# Designing an antibody against a 4Fe-4S domain-containing protein

The target is a 4Fe-4S domain-containing protein from a Candidatus Bathyarchaeota archaeon.

Target sequence: MSGSVEGFRVEISRGRCLKDPTKVMIEAFYPEGFGDSVEMLALILPPLKARYSRQNRCTTIINEGRLIGVYSDGRILFCAKDMDEIRSILKYVRNLLEEASRLVREKGPPRVEDVEAYGRISVFKLYDYLPKTNCGLCGYSTCIAFATKVLQGEAKLKDCSLLSIYEWKHLVIKLEKDFNTTILKSLGWFA

Starting antibody Fv, numbered sequentially along each chain: VH: EVQLVESGGGLVQPGGSLRLSCSASGFILEYQLIHWVRQVPGKGLVWISFTLQVLGYTAYADSVRGRFIISRDNAKNTLYLEMNNLRGEDTAVYYCARLNDYRSDWGQGTLVTVSS VL: DIQLTQSPDSLAVSLGERATINCKSSQSLSLSLVGVNLLNWYQQRPGQPPRLLIHWASRRISGVPDRFSGSGFGTDFTLTITSLQAEDVAIYYCQQSSKPSGTFGQGTKLEIK

Structure prediction before any mutation:
Amino acid sequence: MSGSVEGFRVEISRGRCLKDPTKVMIEAFYPEGFGDSVEMLALILPPLKARYSRQNRCTTIINEGRLIGVYSDGRILFCAKDMDEIRSILKYVRNLLEEASRLVREKGPPRVEDVEAYGRISVFKLYDYLPKTNCGLCGYSTCIAFATKVLQGEAKLKDCSLLSIYEWKHLVIKLEKDFNTTILKSLGWFA
Amino acid sequence: EVQLVESGGGLVQPGGSLRLSCSASGFILEYQLIHWVRQVPGKGLVWISFTLQVLGYTAYADSVRGRFIISRDNAKNTLYLEMNNLRGEDTAVYYCARLNDYRSDWGQGTLVTVSS
Amino acid sequence: DIQLTQSPDSLAVSLGERATINCKSSQSLSLSLVGVNLLNWYQQRPGQPPRLLIHWASRRISGVPDRFSGSGFGTDFTLTITSLQAEDVAIYYCQQSSKPSGTFGQGTKLEIK
Repeated sequence: MSGSVEGFRVEISRGRCLKDPTKVMIEAFYPEGFGDSVEMLALILPPLKARYSRQNRCTTIINEGRLIGVYSDGRILFCAKDMDEIRSILKYVRNLLEEASRLVREKGPPRVEDVEAYGRISVFKLYDYLPKTNCGLCGYSTCIAFATKVLQGEAKLKDCSLLSIYEWKHLVIKLEKDFNTTILKSLGWFA
Repeated sequence: EVQLVESGGGLVQPGGSLRLSCSASGFILEYQLIHWVRQVPGKGLVWISFTLQVLGYTAYADSVRGRFIISRDNAKNTLYLEMNNLRGEDTAVYYCARLNDYRSDWGQGTLVTVSS
Repeated sequence: DIQLTQSPDSLAVSLGERATINCKSSQSLSLSLVGVNLLNWYQQRPGQPPRLLIHWASRRISGVPDRFSGSGFGTDFTLTITSLQAEDVAIYYCQQSSKPSGTFGQGTKLEIK
């Protein structure tokens, strides 16, 4: 059965939902494709919540425990139990793709190498930009735990209050040198 | 070179008060997370408090909360631990320290004895 | 509160031999997503302040000799000193770093036999 939902053509796929057999695999399709917005999508989401695959030309998103595959050719693959869940997932993905498309128009397409490097940012790499005092002021008991939560999108990098004071300004200078503004926004530095 | 120096220890009677000093060279105390840790002779190290003075962020162990107060003199690069209503269990060597994931800087300690 | 229990309370070991010190935590110190355990080891030589040796259960601090090693996960941790030297006479403490309060073990006194 096919139909239009949130501007996508939707069909039930023959694939199986191994993690939840009460769900069916859904394929949504946008005939113009998504092109470079797929790479940008991985850059605007937290690194542990999205990963771009050059081989598959796909960004896989984790949202509320769901895996959502977004392909440059216009395919979106996910598991859903009913029409309300299908509509909810597609609205979420559409909103992200609209933002990604806007950024591609404004800033140009991202370099794939940069997108892949962002997806590989380790917790230890981000930890290197933190004071390592383990003061707990950010709400997490250790700086390594805080770095983990930032990469999961569950904490904002600016929540480390020590980064706002003079003694630690050298870490902020390095952070702003090593990461572009799109990445810093995705890590919660500005908002 | 980084140094921390504690001073102000001595003999005091139960219920008395004493003020310890922690002076630093090689870094500015106000901008660093500084801990107070004590060690009862023959026993282990026990955390008492930490402070990050520039942000007004201070915490105390339950055993000293309300009796011990951290203050500062930034012109002298010095923290103070004001100890009030002292008890026999407060007898210890008191250290100030800068602790983080890659180093620890400790003073030599100052002995506080609470005895009749 | 997290409590740390060390064993033994003291030991004597011949020069050049192996010393083993254990630390047991009342709560898990694992941060499993990153594979670290939030436990440190300190050395306190006679008349000296404590010195950090091992960070996150197994990572030697710069300048600490290779004969010091740490291992363990969760609640059970071990400090091992191979080829014991005279300067290793000290009290050794484990310390949890999962809470800002920084609870220490009771200490283990190491002597040369």

All structures and binding changes here are computed predictions, not measurements.

1. What happens with light-chain L33F/L38W? The pair is expected to hurt binding badly. In the starting design, these CDR-L1 leucines rest on the target, L33 against helix residues T148 and Q152, and L38 against T142. With aromatic rings at both positions, the antibody has no reliable placement. Crowding is plausible, but either ring could be responsible. We keep the starting design.

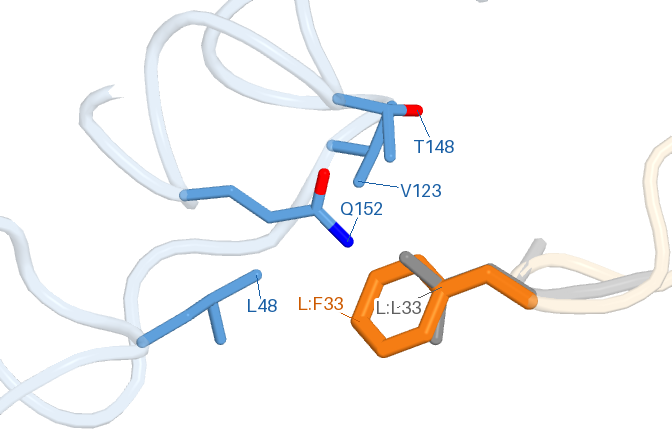
Light-chain L33F near target L48, V123, T148 and Q152, with the old side chain gray, the new one orange and target residues blue. These views use one predicted model apiece and draw its polar contacts as dashes; the discussion ignores those that don't recur across predictions.

2. How about heavy-chain F50A with light-chain W56L? This is expected to hurt. Heavy-chain F50 in CDR-H2 only grazes target C135, and alanine makes no lasting contact. Light-chain W56 in CDR-L2 spreads across target F124, Y127 and I144, whereas leucine misses Y127. Heavy-chain Y57 also stops packing on target C135, and target T148 trades light-chain L33 for V34. The smaller side chains seem to leave hydrophobic surface poorly covered, and we keep neither.

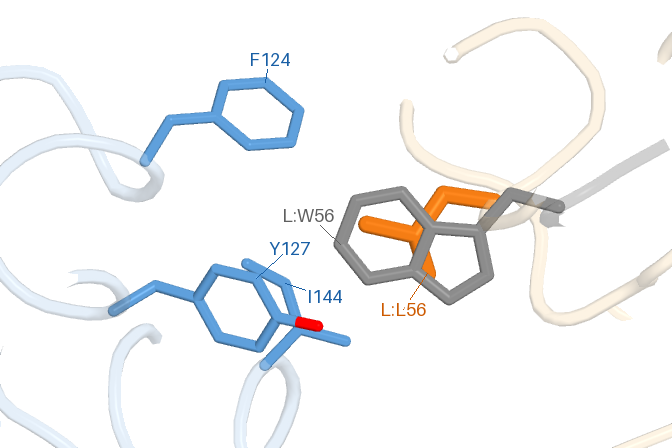
Light-chain W56L with target F124, Y127 and I144.

3. Suppose we combine heavy-chain L52W with light-chain L38V? We should expect this to hurt a great deal. Heavy-chain L52 in CDR-H2 originally meets target L162, and light-chain L38 meets target T142. The variant has no dependable bound structure. Tryptophan might be too bulky or valine too short, but we cannot tell, and the starting design stands.

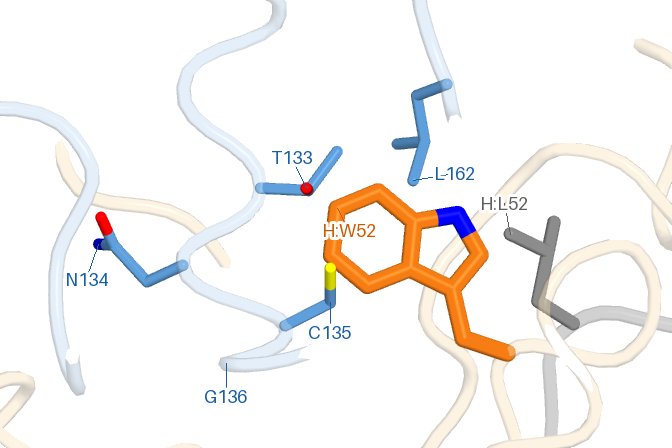
Heavy-chain L52W, laid onto the earlier pose, near target T133, N134, C135, G136 and L162.

4. What would you predict for heavy-chain Y31R with light-chain L33H? These mutations are expected to hurt severely. Heavy-chain Y31 in CDR-H1 lies against target E167, so arginine might seem a natural partner for that acid. Yet with histidine also replacing the light-chain leucine on target T148 and Q152, no convincing complex forms in the prediction. A nearby opposite charge is no guarantee, and both mutations are dropped.

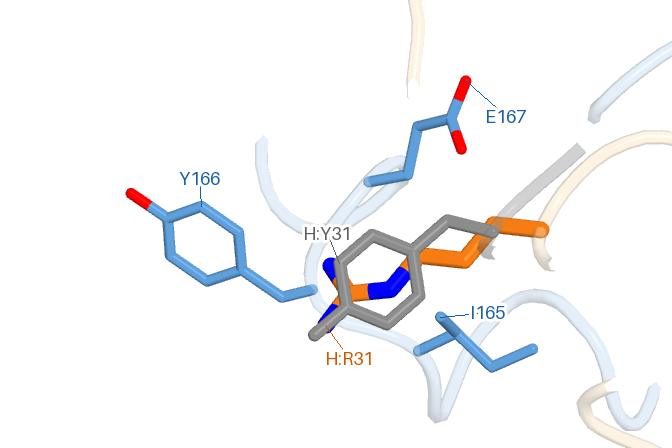
Heavy-chain Y31R with target I165, Y166 and E167.

5. Where does heavy-chain N100M with light-chain L38F take us? This combination is expected to help. Light-chain F38 keeps the leucine's contact with target T142 and extends to I144, a hydrophobic partner well suited to a phenyl ring. In CDR-H3, heavy-chain N100 brushes target K132 and T133, while methionine brushes P131, K132 and W168. Heavy-chain Q32 also gains contact with target W168. Fuller packing may explain the gain, though neither mutation can claim it alone. This becomes the best design so far.

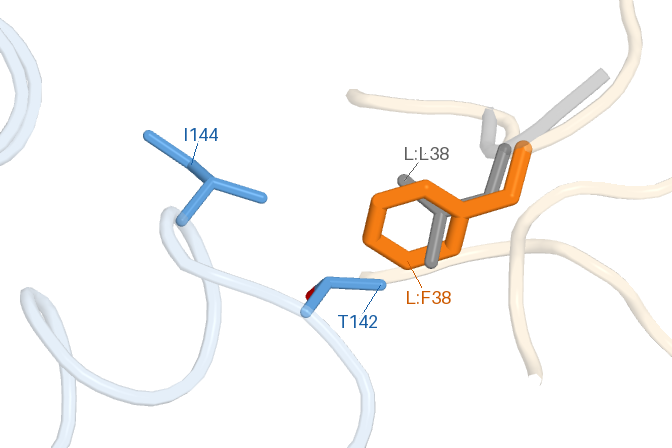
Light-chain L38F with target T142 and I144.

6. What if we add heavy-chain L55F and light-chain S98L? Predicted binding is about the same. At heavy-chain 55 in CDR-H2, the ring trades leucine's contact with target I165 for L137, S161 and L162. Light-chain 98 in CDR-L3 keeps its hydrogen bond to target S141, which involves backbone. Heavy-chain L52 and M100 also settle against target C135 and K132, respectively. The added contacts do not explain the flat result, and we stay with the round 5 design.

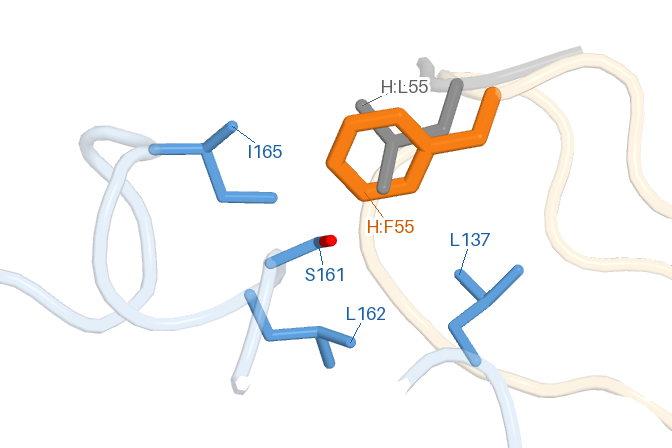
Heavy-chain L55F with target L137, S161, L162 and I165.

7. What comes of heavy-chain D101S with light-chain L31V? Expect them to hurt badly. Heavy-chain D101 in CDR-H3 hydrogen-bonds to target Y127 and N134, packs against Y127 and K132, and pairs its backbone with that of K132. Light-chain L31 in CDR-L1 covers target I144 and A145. After both are shortened, the antibody cannot be placed with confidence. Serine probably cannot reproduce the carboxylate's bonds, though valine may also fall short of the helix. Neither is kept.

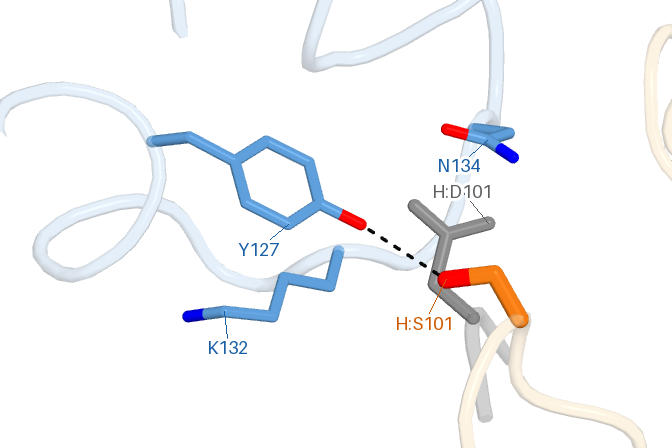
Heavy-chain D101S with target Y127, K132 and N134.

8. Now, what of heavy-chain Q32E with light-chain V34T? Although both roughly preserve shape, they are expected to hurt greatly. Heavy-chain Q32 in CDR-H1 hydrogen-bonds to target E167 and leans on W168. Glutamate loses the bond and only skims W168, plausibly because it lacks a donor and repels the target's acid. Light-chain T34 keeps valine's contacts with target V123 and F124, but brings a hydroxyl to a greasy surface. Heavy-chain D101 also loses its packing on target K132. We discard the pair.

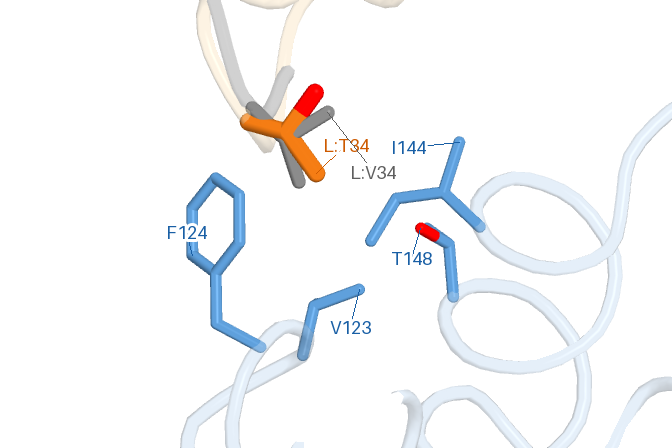
Light-chain V34T with target V123, F124, I144 and T148.

9. How does the reversion heavy-chain M100N fare alongside light-chain L33D? It is expected to hurt in this company. Heavy-chain N100 returns to its faint contacts with target K132 and T133. Light-chain L33 packs against target T148, but the short, charged aspartate hardly reaches T148 or Q152. Heavy-chain Y102 gains contact with target Y127, evidently without compensating. Since two positions change, the value of methionine remains open. The round 5 design stays.

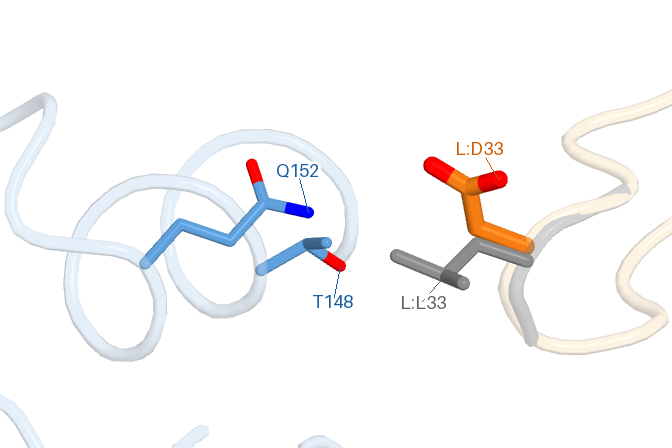
Light-chain L33D with target T148 and Q152.

10. What about heavy-chain L33M/L55F? These two are expected to help. Heavy-chain M33 in CDR-H1 keeps leucine's contact with target C135 but gives up T133. Heavy-chain F55 again leaves target I165 for L137, S161 and L162, and heavy-chain L52 gains target C135. Flexible methionine may fit this loop better, or light-chain S98L may have masked a benefit of the ring in round 6. Both mutations join the best design so far.

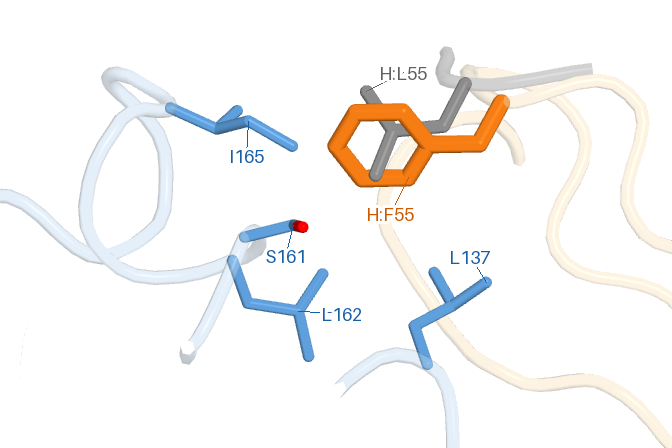
Heavy-chain L55F with target L137, S161, L162 and I165.

11. On this background, what does light-chain L33F/F38W do? It is expected to hurt heavily. The pair replaces the leucine on target T148 and the phenylalanine on target T142 and I144, leaving no trustworthy complex. These are the residues of round 1, so the intervening changes have not made them acceptable together. We keep the round 10 design.

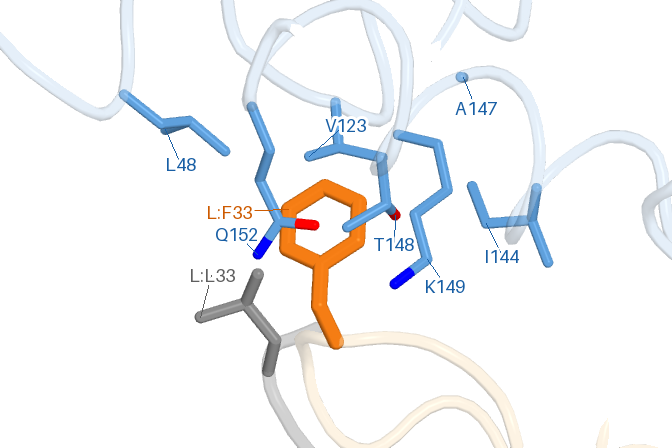
Light-chain L33F, laid onto the earlier pose, near target L48, V123, I144, A147, T148, K149 and Q152.

12. What follows from light-chain W56T/K99Y? A large loss is predicted: the pair should hurt. Light-chain K99 in CDR-L3 has only a glancing contact with target S141, while light-chain W56 covers target F124, Y127 and I144. The variant finds no reliable position. Small, polar threonine seems a poor substitute for the broad indole, consistent with round 2, though the tyrosine could contribute. Both are set aside.

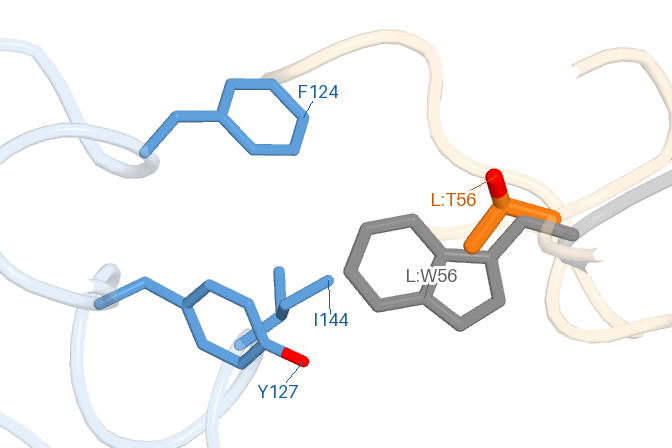
Light-chain W56T with target F124, Y127 and I144.

13. And if light-chain W56T comes with heavy-chain Q32R? This too is expected to hurt severely. In principle, arginine could replace glutamine's hydrogen bond to target E167 with a salt bridge, but no credible complex emerges to show one. Losing the tryptophan's hold on target F124, Y127 and I144 is the factor shared with round 12, so we learn little about arginine itself. The best design so far is unchanged.

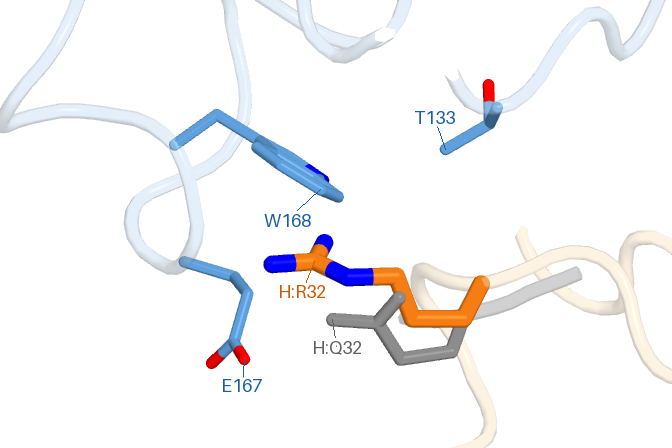
Heavy-chain Q32R, laid onto the earlier pose, near target T133, E167 and W168.

14. What do heavy-chain F27K and light-chain F38K bring? They are expected to hurt a great deal. Heavy-chain F27 in CDR-H1 scarcely touches target E167, whereas light-chain F38 sits against target T142 and I144. With both lysines, the binding arrangement becomes uncertain. A charge beside the target's isoleucine is probably costly, and losing the heavy-chain ring might disturb its own loop. Neither goes forward.

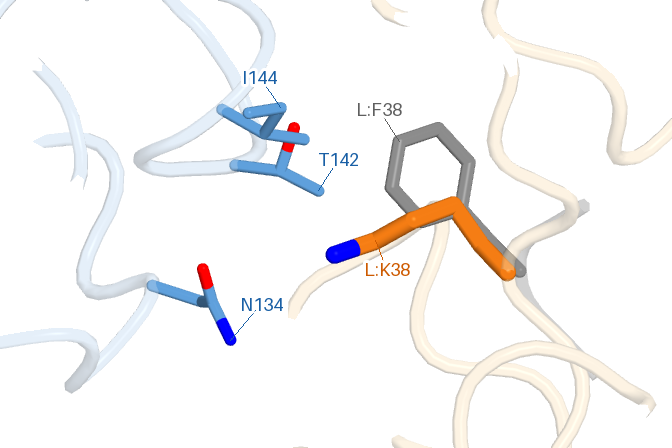
Light-chain F38K, laid onto the earlier pose, near target N134, T142 and I144.

15. How would heavy-chain L52I with light-chain S97N turn out? It is expected neither to help nor to hurt appreciably. Heavy-chain I52 meets target C135 and L162 just as leucine does. Light-chain 97 in CDR-L3 stays marginal, brushing target N134 as well as T142. Heavy-chain M33 gains target T133 and light-chain P100 gains target C135, while light-chain R59 loses target F124. These modest exchanges may balance out, and we retain the round 10 design.

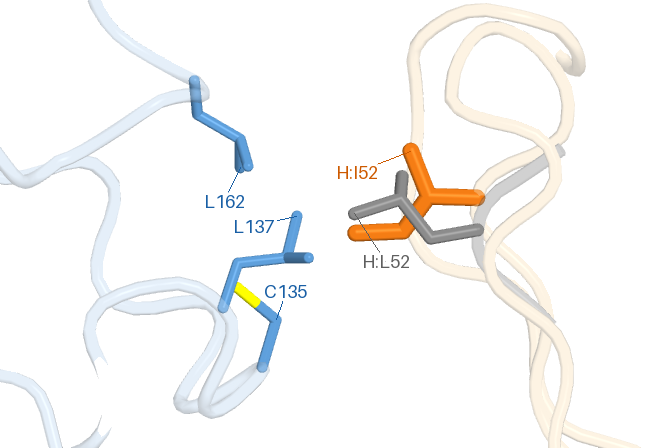
Heavy-chain L52I with target C135, L137 and L162.

16. What should we make of heavy-chain Q32Y/Y57R? The pair is expected to help. Heavy-chain Y32 preserves glutamine's hydrogen bond to target E167 and its contact with W168, and adds packing against E167. In CDR-H2, heavy-chain R57 does what tyrosine did, bonding to the backbone of target C135 and lying along C135 and L137. Heavy-chain M33 also picks up target T133. Keeping the hydrogen bonds while adding contact may explain the gain, which belongs to the pair. We carry both forward.

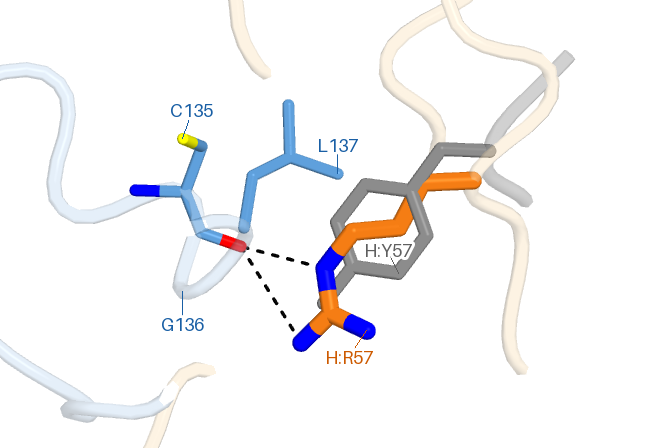
Heavy-chain Y57R with target C135, G136 and L137.

The overall best design carries heavy-chain Q32Y/L33M/L55F/Y57R/N100M and light-chain L38F. It is predicted to bind far better than the start, with a confidently modelled interface.

Final sequence: VH: EVQLVESGGGLVQPGGSLRLSCSASGFILEYYMIHWVRQVPGKGLVWISFTLQVFGRTAYADSVRGRFIISRDNAKNTLYLEMNNLRGEDTAVYYCARLMDYRSDWGQGTLVTVSS VL: DIQLTQSPDSLAVSLGERATINCKSSQSLSLSLVGVNFLNWYQQRPGQPPRLLIHWASRRISGVPDRFSGSGFGTDFTLTITSLQAEDVAIYYCQQSSKPSGTFGQGTKLEIK

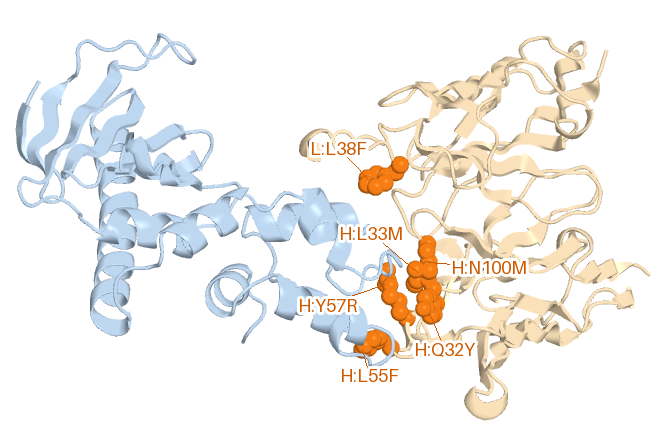
The final complex, with the target pale blue, the antibody pale orange and the side chains that differ from the start as orange spheres.

So what does this target want? Every round changes two residues, so preferences at single positions are inferences. On the light chain, the predictions favor hydrophobic cover for the target's helices: W56 across F124, Y127 and I144, F38 on T142 and I144, L31 on I144 and A145, and valines 34 and 36 on V123 and F124. Leucine remains the safest choice at light-chain 33.

On the heavy chain, they favor D101 bonding to target Y127 and N134, and a neutral hydrogen-bond donor at 32, here tyrosine, facing target E167, with heavy-chain Y31 packed alongside. The target's C135 loop and nearby L162 and I165 suit heavy-chain M33, leucine or isoleucine at 52, F55, and a long donor such as R57 that reaches the C135 backbone. Heavy-chain M100 is retained, though its contacts are slight.

The predictions argue against shrinking light-chain W56 or heavy-chain D101, putting an acid opposite target E167, placing charges at light-chain 33 or 38, and adding tryptophan at light-chain 38 or heavy-chain 52.